User: A tryptophan sits just before a loop of three glycines on my target, a lytic transglycosylase from Salmonella enterica. How does a 72-residue minibinder fit there?

Target: MKYTFIIVFLYSVRNVWAVDCFDRAGVYYHIDSDLLRAIALQESRGNQNAIGVNRNGSIDVGLMQINSQYADFLRRYGISMLDLKQDVCLNIFVGAYILSKGFKKWGGGWNAVGAYNAGFKNDLSHIRKRYQYSKKVYRYYVEIKKRRRVIQ

Starting binder: MTVDEIEDLVDALFELFLGDDDVDPEDVIIFFRGSVENLKEALNSADPEDRAEIIDEIFVYSYFVEKFEERR

A model of the two together, with the target as the first chain:
């Protein structure tokens, strides 16, 4: 009885604490996980196998469309672009890390969300791209929040 | 950025957003005004090498919002 109760308790605790990778990354980086979900929908439509090819020859990999400009940085931590294609949770964590750096740089608002896609240059083209990207992510974000409110 | 560069960018942003029929003026104001507030908060804790760029962006966005609100 004592050991059966302990096993059932540990199994129940493990199931209660099992969270998806968006929730885990959100907790770790202090980012709303529904914002991370919204970015994934905008970047790849939720397709973990998505590969984008840019005009400059760089590639965008996986659910969060991580650009190969980060390849050298990530390699220092033992992370390859192939890992980002094969490991969706890692892809989400790296995307959240990139967003968290933008939030540190510009504050935790929609301008920094726009910078996830368009970067930080202060010229007409980049400001336009940040605005347009943030608007697209915001639409997904609101939709996710509406669905969550109905289900609660 | 120089004063002239800031003014030129503000004018370009004004023409871009004013002329775009698909843009809701209220969404533009909310985005850029909110961005100024976030940038002001970021400035408080910014590394010294980042401060000048954040200040430039605050000026561009603030001038743009002001001009855009007057003419929308």
């Amino acid at each position: 009885m004592k050991y059966t109760f302990i096993i059932v308790f540990l199994y129940s605790v493990r199931n209660v604490w099992a969270v998806d990778c968006f929730d885990r990354a959100g907790v770790y980086y202090h980012i709303d996980s529904d914002l991370l979900r919204a970015i994934a929908l905008q970047e790849s439509r939720g397709n973990q196998n998505a590969i984008g090819v840019n005009r400059n020859g760089s590639i965008d990999v996986g659910l969060m469309q991580i650009n190969s400009q980060y390849a050298d940085f990530l390699r220092r931590y033992g992370i390859s672009m192939l890992d980002l294609k094969q490991d969706v949770c890692l892809n989400i964590f790296v995307g959240a890390y990139i967003l968290s750096k933008g939030f540190k740089k510009w504050g935790g608002g929609w301008n920094a969300v726009g910078a996830y896609n368009a970067g930080f240059k202060n010229d007409l083209s980049h400001i336009r791209k940040r605005y347009q990207y943030s608007k697209k992510v915001y639409r997904y974000y609101v939709e996710i929040k509406k669905r969550r409110r109905v289900i609660q | 950025m120089t004063v002239d560069e800031i003014e030129d960018l503000v004018d370009a942003l004004f023409e871009l957003f004013l002329g775009d029929d698909d843009v809701d003026p209220e969404d533009v104001i909310i985005f850029f005004r909110g961005s100024v507030e976030n940038l002001k908060e970021a400035l408080n804790s910014a590394d010294p090498e980042d401060r000048a760029e954040i200040i430039d962006e605050i000026f561009v966005y603030s001038y743009f919002v002001e001009k855009f609100e007057e003419r929308r």

Expert: That tryptophan, W106, meets binder helices 2 and 3. Helix 1 lies against the target's L124 and I127, and helices 1 and 2 share its Y131. All structures and outcomes here are computed predictions, not measurements.

User: Take the starting design as the reference until something beats it. Mutations are always in the binder, and their contact partners in the target. First is L13G/D50Q/Y61W. L13 in helix 1 touches L124 and I127. In helix 3, D50 forms a salt bridge with K105, and Y61 touches I127 and hydrogen-bonds to N111 and R130. Is this variant a poorer binder?

Expert: Yes, far poorer by prediction, with no reliable placement on the target. Losing a hydrophobic side chain, a charge and a hydroxyl could each contribute.

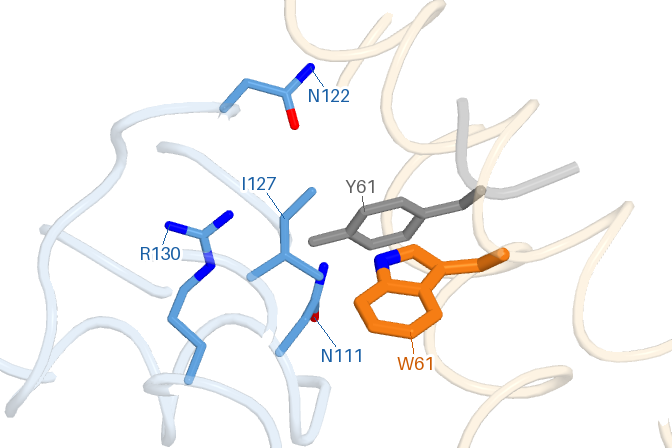
Y61W near target N111, I127 and R130, with the old side chain gray, the new one orange and target residues blue. Throughout, dashed lines are the polar contacts of just the one model drawn; a bond that most other predictions lack is treated as absent in the text.

User: F17 in helix 1 rests on Y131. D27 in helix 2 grazes Y131 and K135, and E53 in helix 3 grazes K105. Does F17M/D27N/E53R bring stronger binding?

Expert: No, predicted binding weakens greatly, and the complex is uncertain. An aromatic ring goes, as do acids near target lysines, and arginine may repel K105.

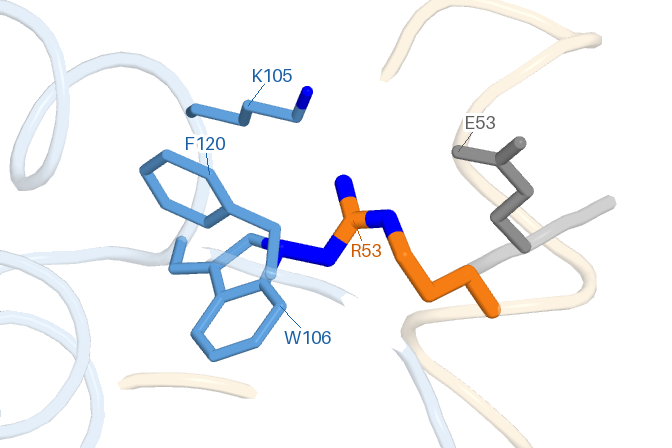
E53R with target K105, W106 and F120.

User: Next is L16Q/F31V/E57H. L16 in helix 1 touches L124 and R128, while F31 in helix 2 contacts W110, N111, Y131 and S134. E57 in helix 3 touches W106 and N122, hydrogen-bonds to N111 and pairs with R130. Harmful or helpful?

Expert: Very harmful, apparently: the prediction finds no dependable arrangement. Valine probably cannot fill the space of F31, though the other mutations may share the blame.

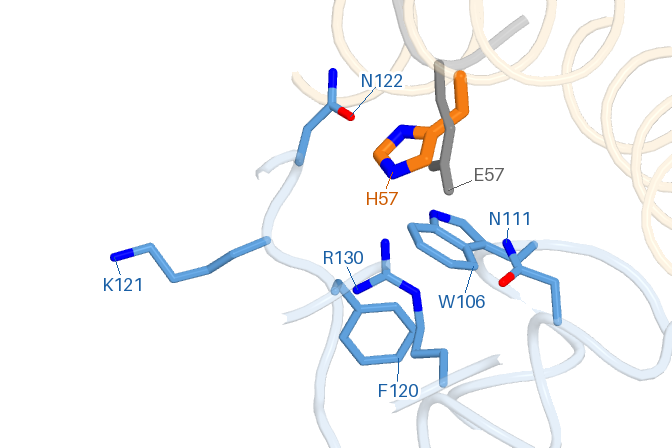
E57H with target W106, N111, N122 and R130.

User: L9 in helix 1 lies against N122, D123, L124 and I127, L39 in helix 2 touches W106, and E53 is near K105. Claim: L9M/L39D/E53M and the reference bind about equally. True or false?

Expert: False; the variant is predicted to bind far worse, without settling into place. One suspect is aspartate, whose charge poorly suits the greasy ring of W106.

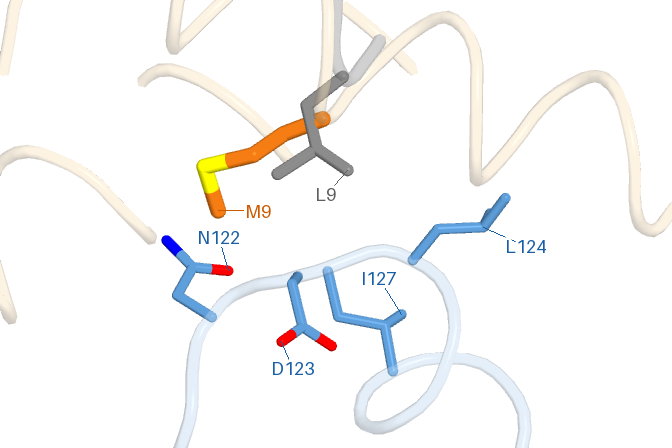
L9M, overlaid on the earlier pose, with target N122, D123, L124 and I127.

User: F31M/N38D/D50E alters the ring between W110 and Y131, a helix 2 asparagine touching G107, and the partner of K105. Is it a poorer binder?

Expert: Yes, much poorer in the prediction, which yields no trustworthy complex. Flexible methionine may be a weak substitute for a flat ring, but its effect is not isolated.

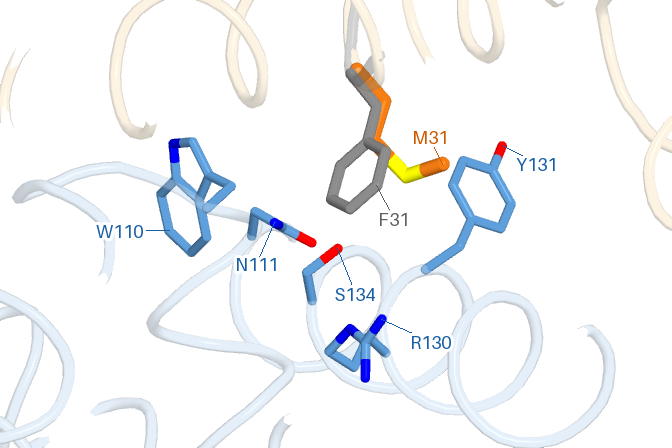
F31M, overlaid on the earlier pose, with target W110, N111, Y131 and S134.

User: L16 touches L124 and R128, L39 touches W106, and D56 in helix 3 brushes N122. Does L16V/L39V/D56A strengthen binding?

Expert: No, expected binding drops sharply, and the binder's position is unclear. Valine branches close to the backbone and suits helices less than leucine, which may matter at both sites.

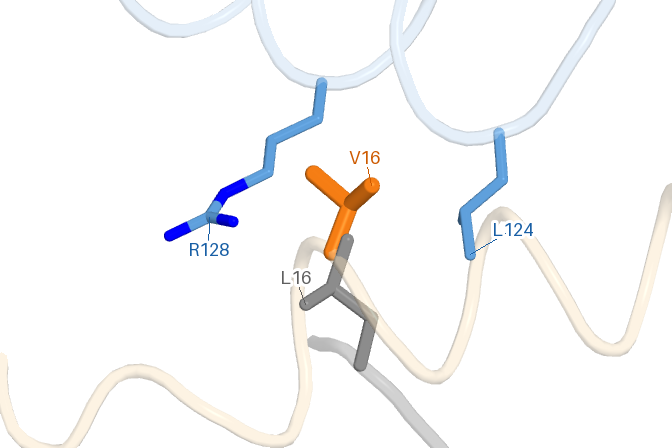
L16V, overlaid on the earlier pose, with target L124 and R128.

User: F17Y alone adds a hydroxyl to the ring resting on Y131. Is that harmful or helpful?

Expert: Severely harmful, it seems, as no convincing complex is predicted. The hydroxyl may lack room or a hydrogen-bond partner, either at the interface or within the binder.

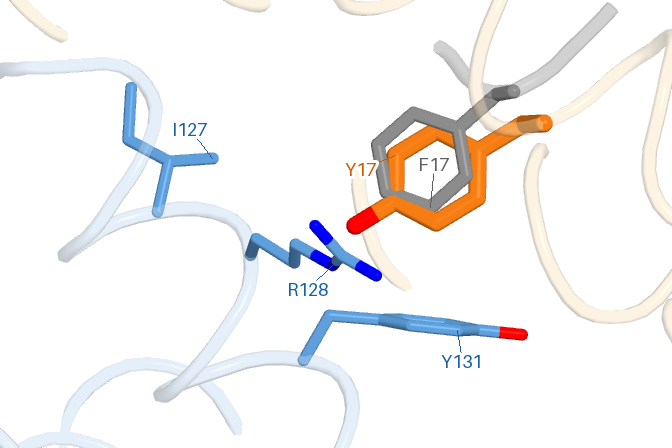
F17Y with target I127, R128 and Y131.

User: E57A removes the glutamate that touches W106 and N122 and bonds to N111 and R130. Claim: variant and reference bind about equally. True or false?

Expert: False; the variant is predicted to bind better and becomes the reference. A57 only brushes N122, and L9 loses that contact. However, E53 now pairs with K105, touches W106 and hydrogen-bonds to N122 through a backbone atom. Perhaps burying glutamate cost more than its bonds repaid, and alanine lets helix 3 settle.

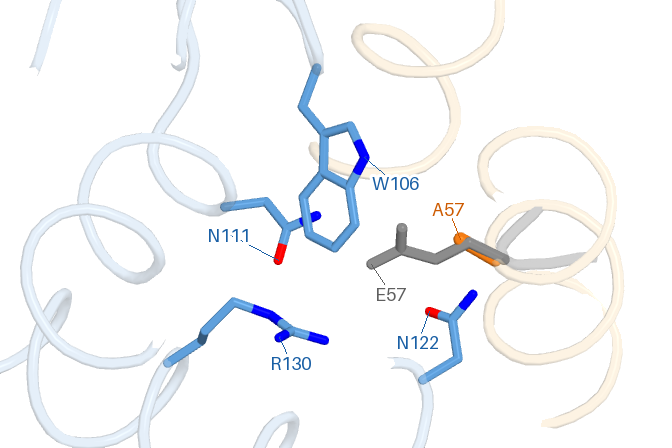
E57A with target W106, N111, N122 and R130.

User: L16 still touches L124 and R128, N38 now skims the stretch from W106 to W110, and L39 meets W106. Is L16A/N38D/L39M a poorer binder?

Expert: No, it is predicted to be better, and is the new reference. A16 keeps only R128, D38 sits against G107, and M39 stays on W106. Binder F17 gains R128, while A12 leaves L124 and E53 leaves W106. Methionine may mold well to the tryptophan, but no mutation can be credited alone.

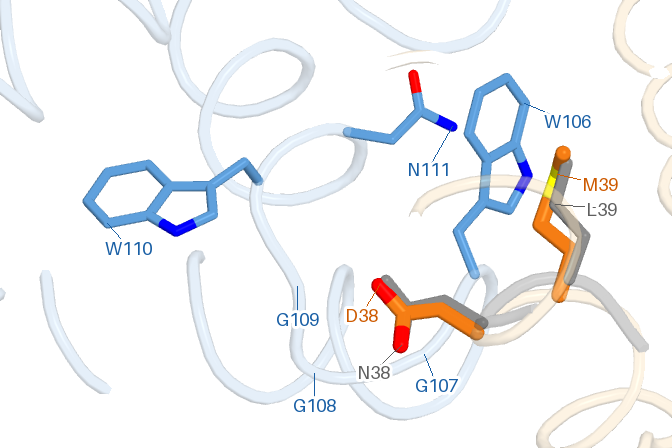
N38D and L39M with target residues W106 through N111.

User: L13 touches L124 and I127, A42 in helix 2 touches W106, and A57 brushes N122. Does L13A/A42M/A57L give stronger binding?

Expert: No, modelled binding is far weaker, with no credible docked position. The variant plausibly leaves a hollow over I127 while crowding W106.

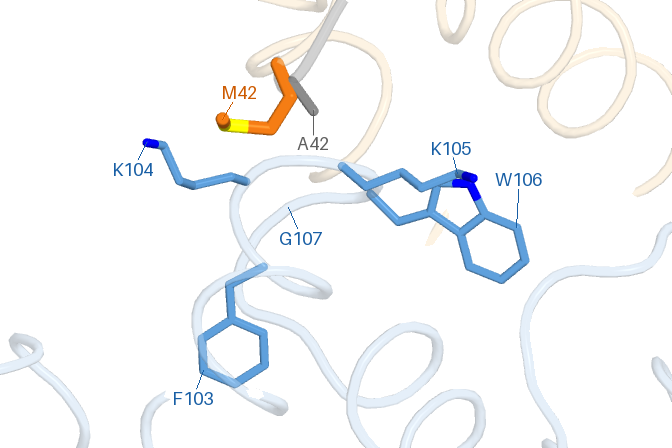
A42M with target K105, W106 and G107.

User: F31 sits between W110 and Y131, D38 touches G107, and E53 pairs with K105. Is F31E/D38N/E53R harmful or helpful?

Expert: Strongly harmful, judging by a prediction that cannot place the binder reliably. Likely liabilities are an acid among aromatic rings and a positive charge facing K105.

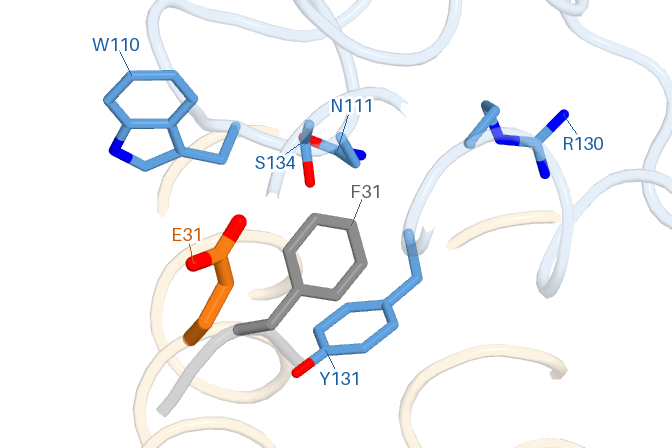
F31E with target W110, N111, Y131 and S134.

User: V23, in a binder loop, grazes Y131, A42 touches W106, and E53 pairs with K105. Claim: V23A/A42V/E53D binds about as well as the reference. True or false?

Expert: True, about equally by prediction, so the reference stays. A23 still grazes Y131, and V42 touches both W106 and G107. D53 trades the salt bridge for a backbone hydrogen bond to N122, while binder A12 meets L124 and A57 meets W106. Gains and losses may cancel.

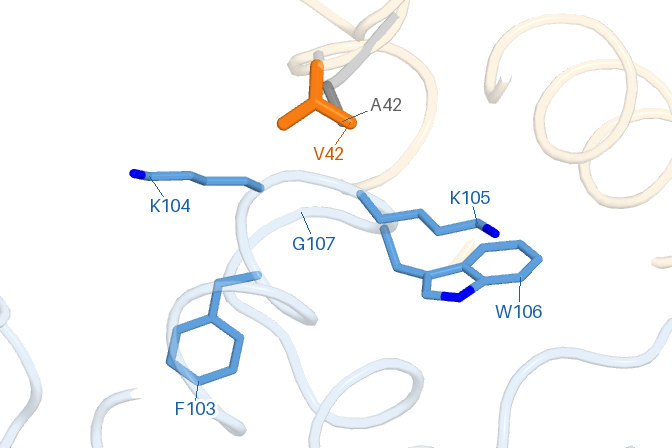
A42V with target K105, W106 and G107.

User: D22 and R72 lie in binder loops and A52 in helix 3, none in lasting contact with the target. Is D22E/A52Q/R72Q a poorer binder?

Expert: No, it is predicted to bind better and takes over as the reference. The new residues also stay clear of the target, so contacts do not explain the gain.

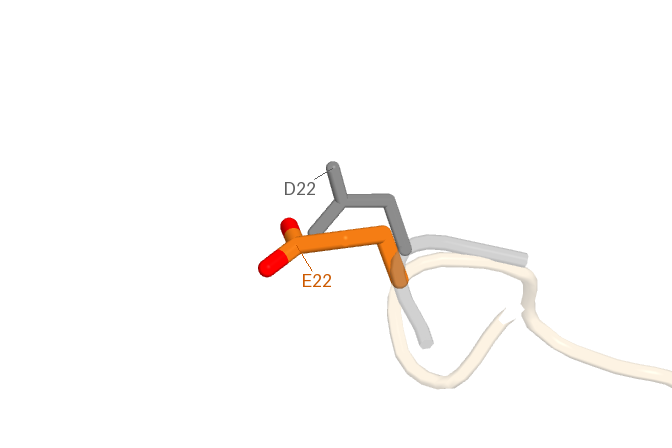
D22E, with no target residue near enough to draw.

User: L9 lies against D123, L124 and I127. Does L9S bring stronger binding?

Expert: No, predicted binding weakens greatly. S9 merely grazes L124. Binder V60 gains N122, but L13 loses I127, D27 loses its close fit with K135, and F31 loses S134. Leucine probably anchors helix 1 on a hydrophobic patch that small, polar serine cannot cover.

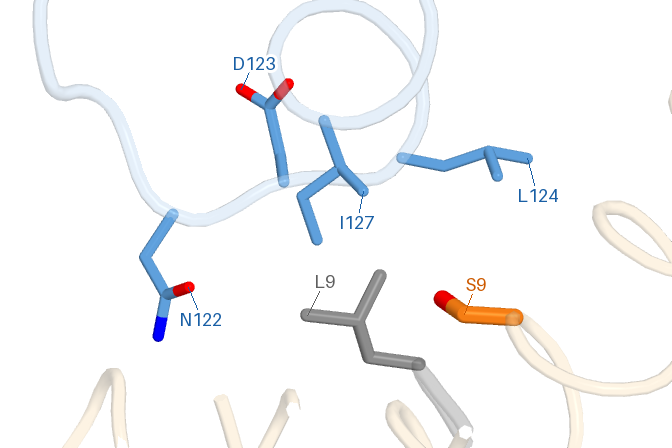
L9S with target N122, D123, L124 and I127.

User: D38 touches G107, E53 bonds to K105 and N122, and A57 now rests on W106. Is D38A/E53D/A57K harmful or helpful?

Expert: Very harmful, according to the prediction. A38 keeps G107, and K57 touches W106 and N122 and hydrogen-bonds to the F120 backbone. But D53 only grazes K105 and W106, and salt bridges from binder D27 to K135 and D50 to K105 vanish. E53D also appeared in a neutral variant, so suspicion leans toward the bulky lysine or the lost acid at 38.

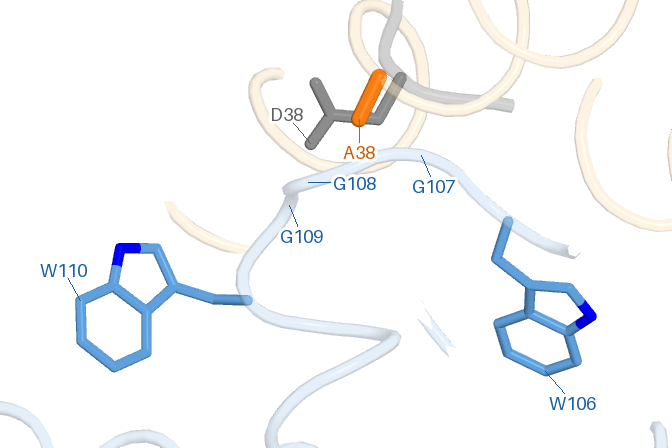
D38A with target residues W106 through W110.

User: F17 touches R128 and Y131, V28 in helix 2 touches Y131, and Y61 covers I127 while bonding to N111 and R130. Claim: F17L/V28I/Y61D and the reference bind about equally. True or false?

Expert: False; the variant is expected to bind far worse, and its placement is unresolved. Both aromatic rings go, and aspartate is probably too short and polar to replace Y61.

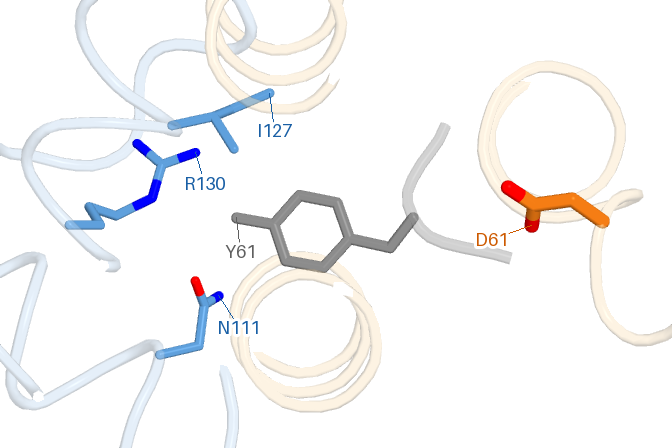
Y61D, overlaid on the earlier pose, with target N111, I127 and R130.

User: Along helix 2, D27 pairs with K135, S35 touches N111, and A42 touches W106. Is D27E/S35Q/A42H a poorer binder?

Expert: Yes, predicted to be poorer. E27 keeps the salt bridge. Q35 hydrogen-bonds to the backbone of W110 and N111, and H42 to that of K104, K105 and G107. Binder F32 gains Y131, but F31 loses N111. The larger polar side chains may displace helix 2, or shed water at a cost their bonds do not repay.

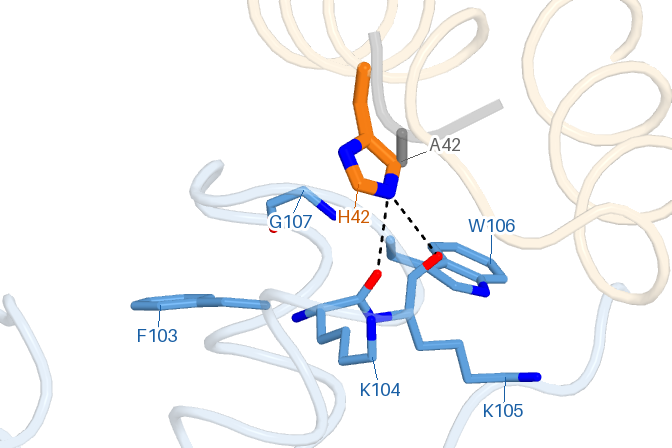
A42H with target K104, K105, W106 and G107.

User: Which design is best overall?

Expert: The one carrying E57A, L16A/N38D/L39M and D22E/A52Q/R72Q. It is predicted to bind far better than the start, with a confidently modelled interface.

Final binder: MTVDEIEDLVDALFEAFLGDDEVDPEDVIIFFRGSVEDMKEALNSADPEDRQEIIDAIFVYSYFVEKFEERQ

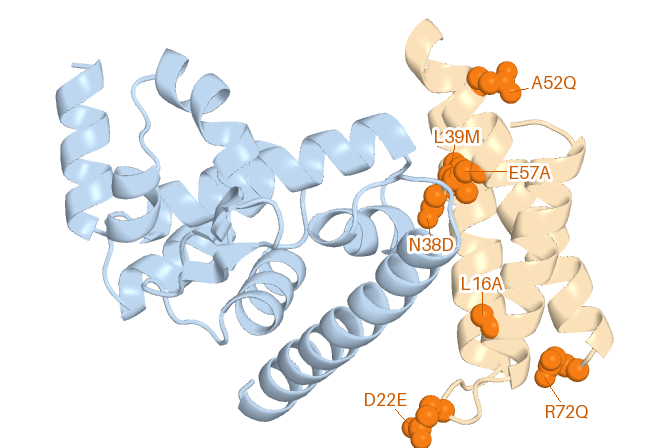
The final complex, with the target pale blue, the binder pale orange and side chains that differ from the start as orange spheres.

User: What does this target want from a binder?

Expert: The predictions favor hydrophobic cover for its L124 and I127, supplied by binder L9 and L13, and aromatic rings nearby: F17 against R128 and Y131, F31 between W110 and Y131, and Y61 bonding to N111 and R130. Around the target's W106 they favor flexible, nonpolar M39 and small residues at binder positions 42 and 57. Binder acids complete the site, with D27 facing K135, D50 and E53 facing K105, and D38 beside G107.

The evidence is clearest for leucine over serine at 9, phenylalanine over tyrosine at 17 and alanine over glutamate at 57, each tested alone. More tentatively, the predictions argue against replacing F31 or Y61, putting a positive charge near K105, crowding W106, or adding bulk merely to gain hydrogen bonds.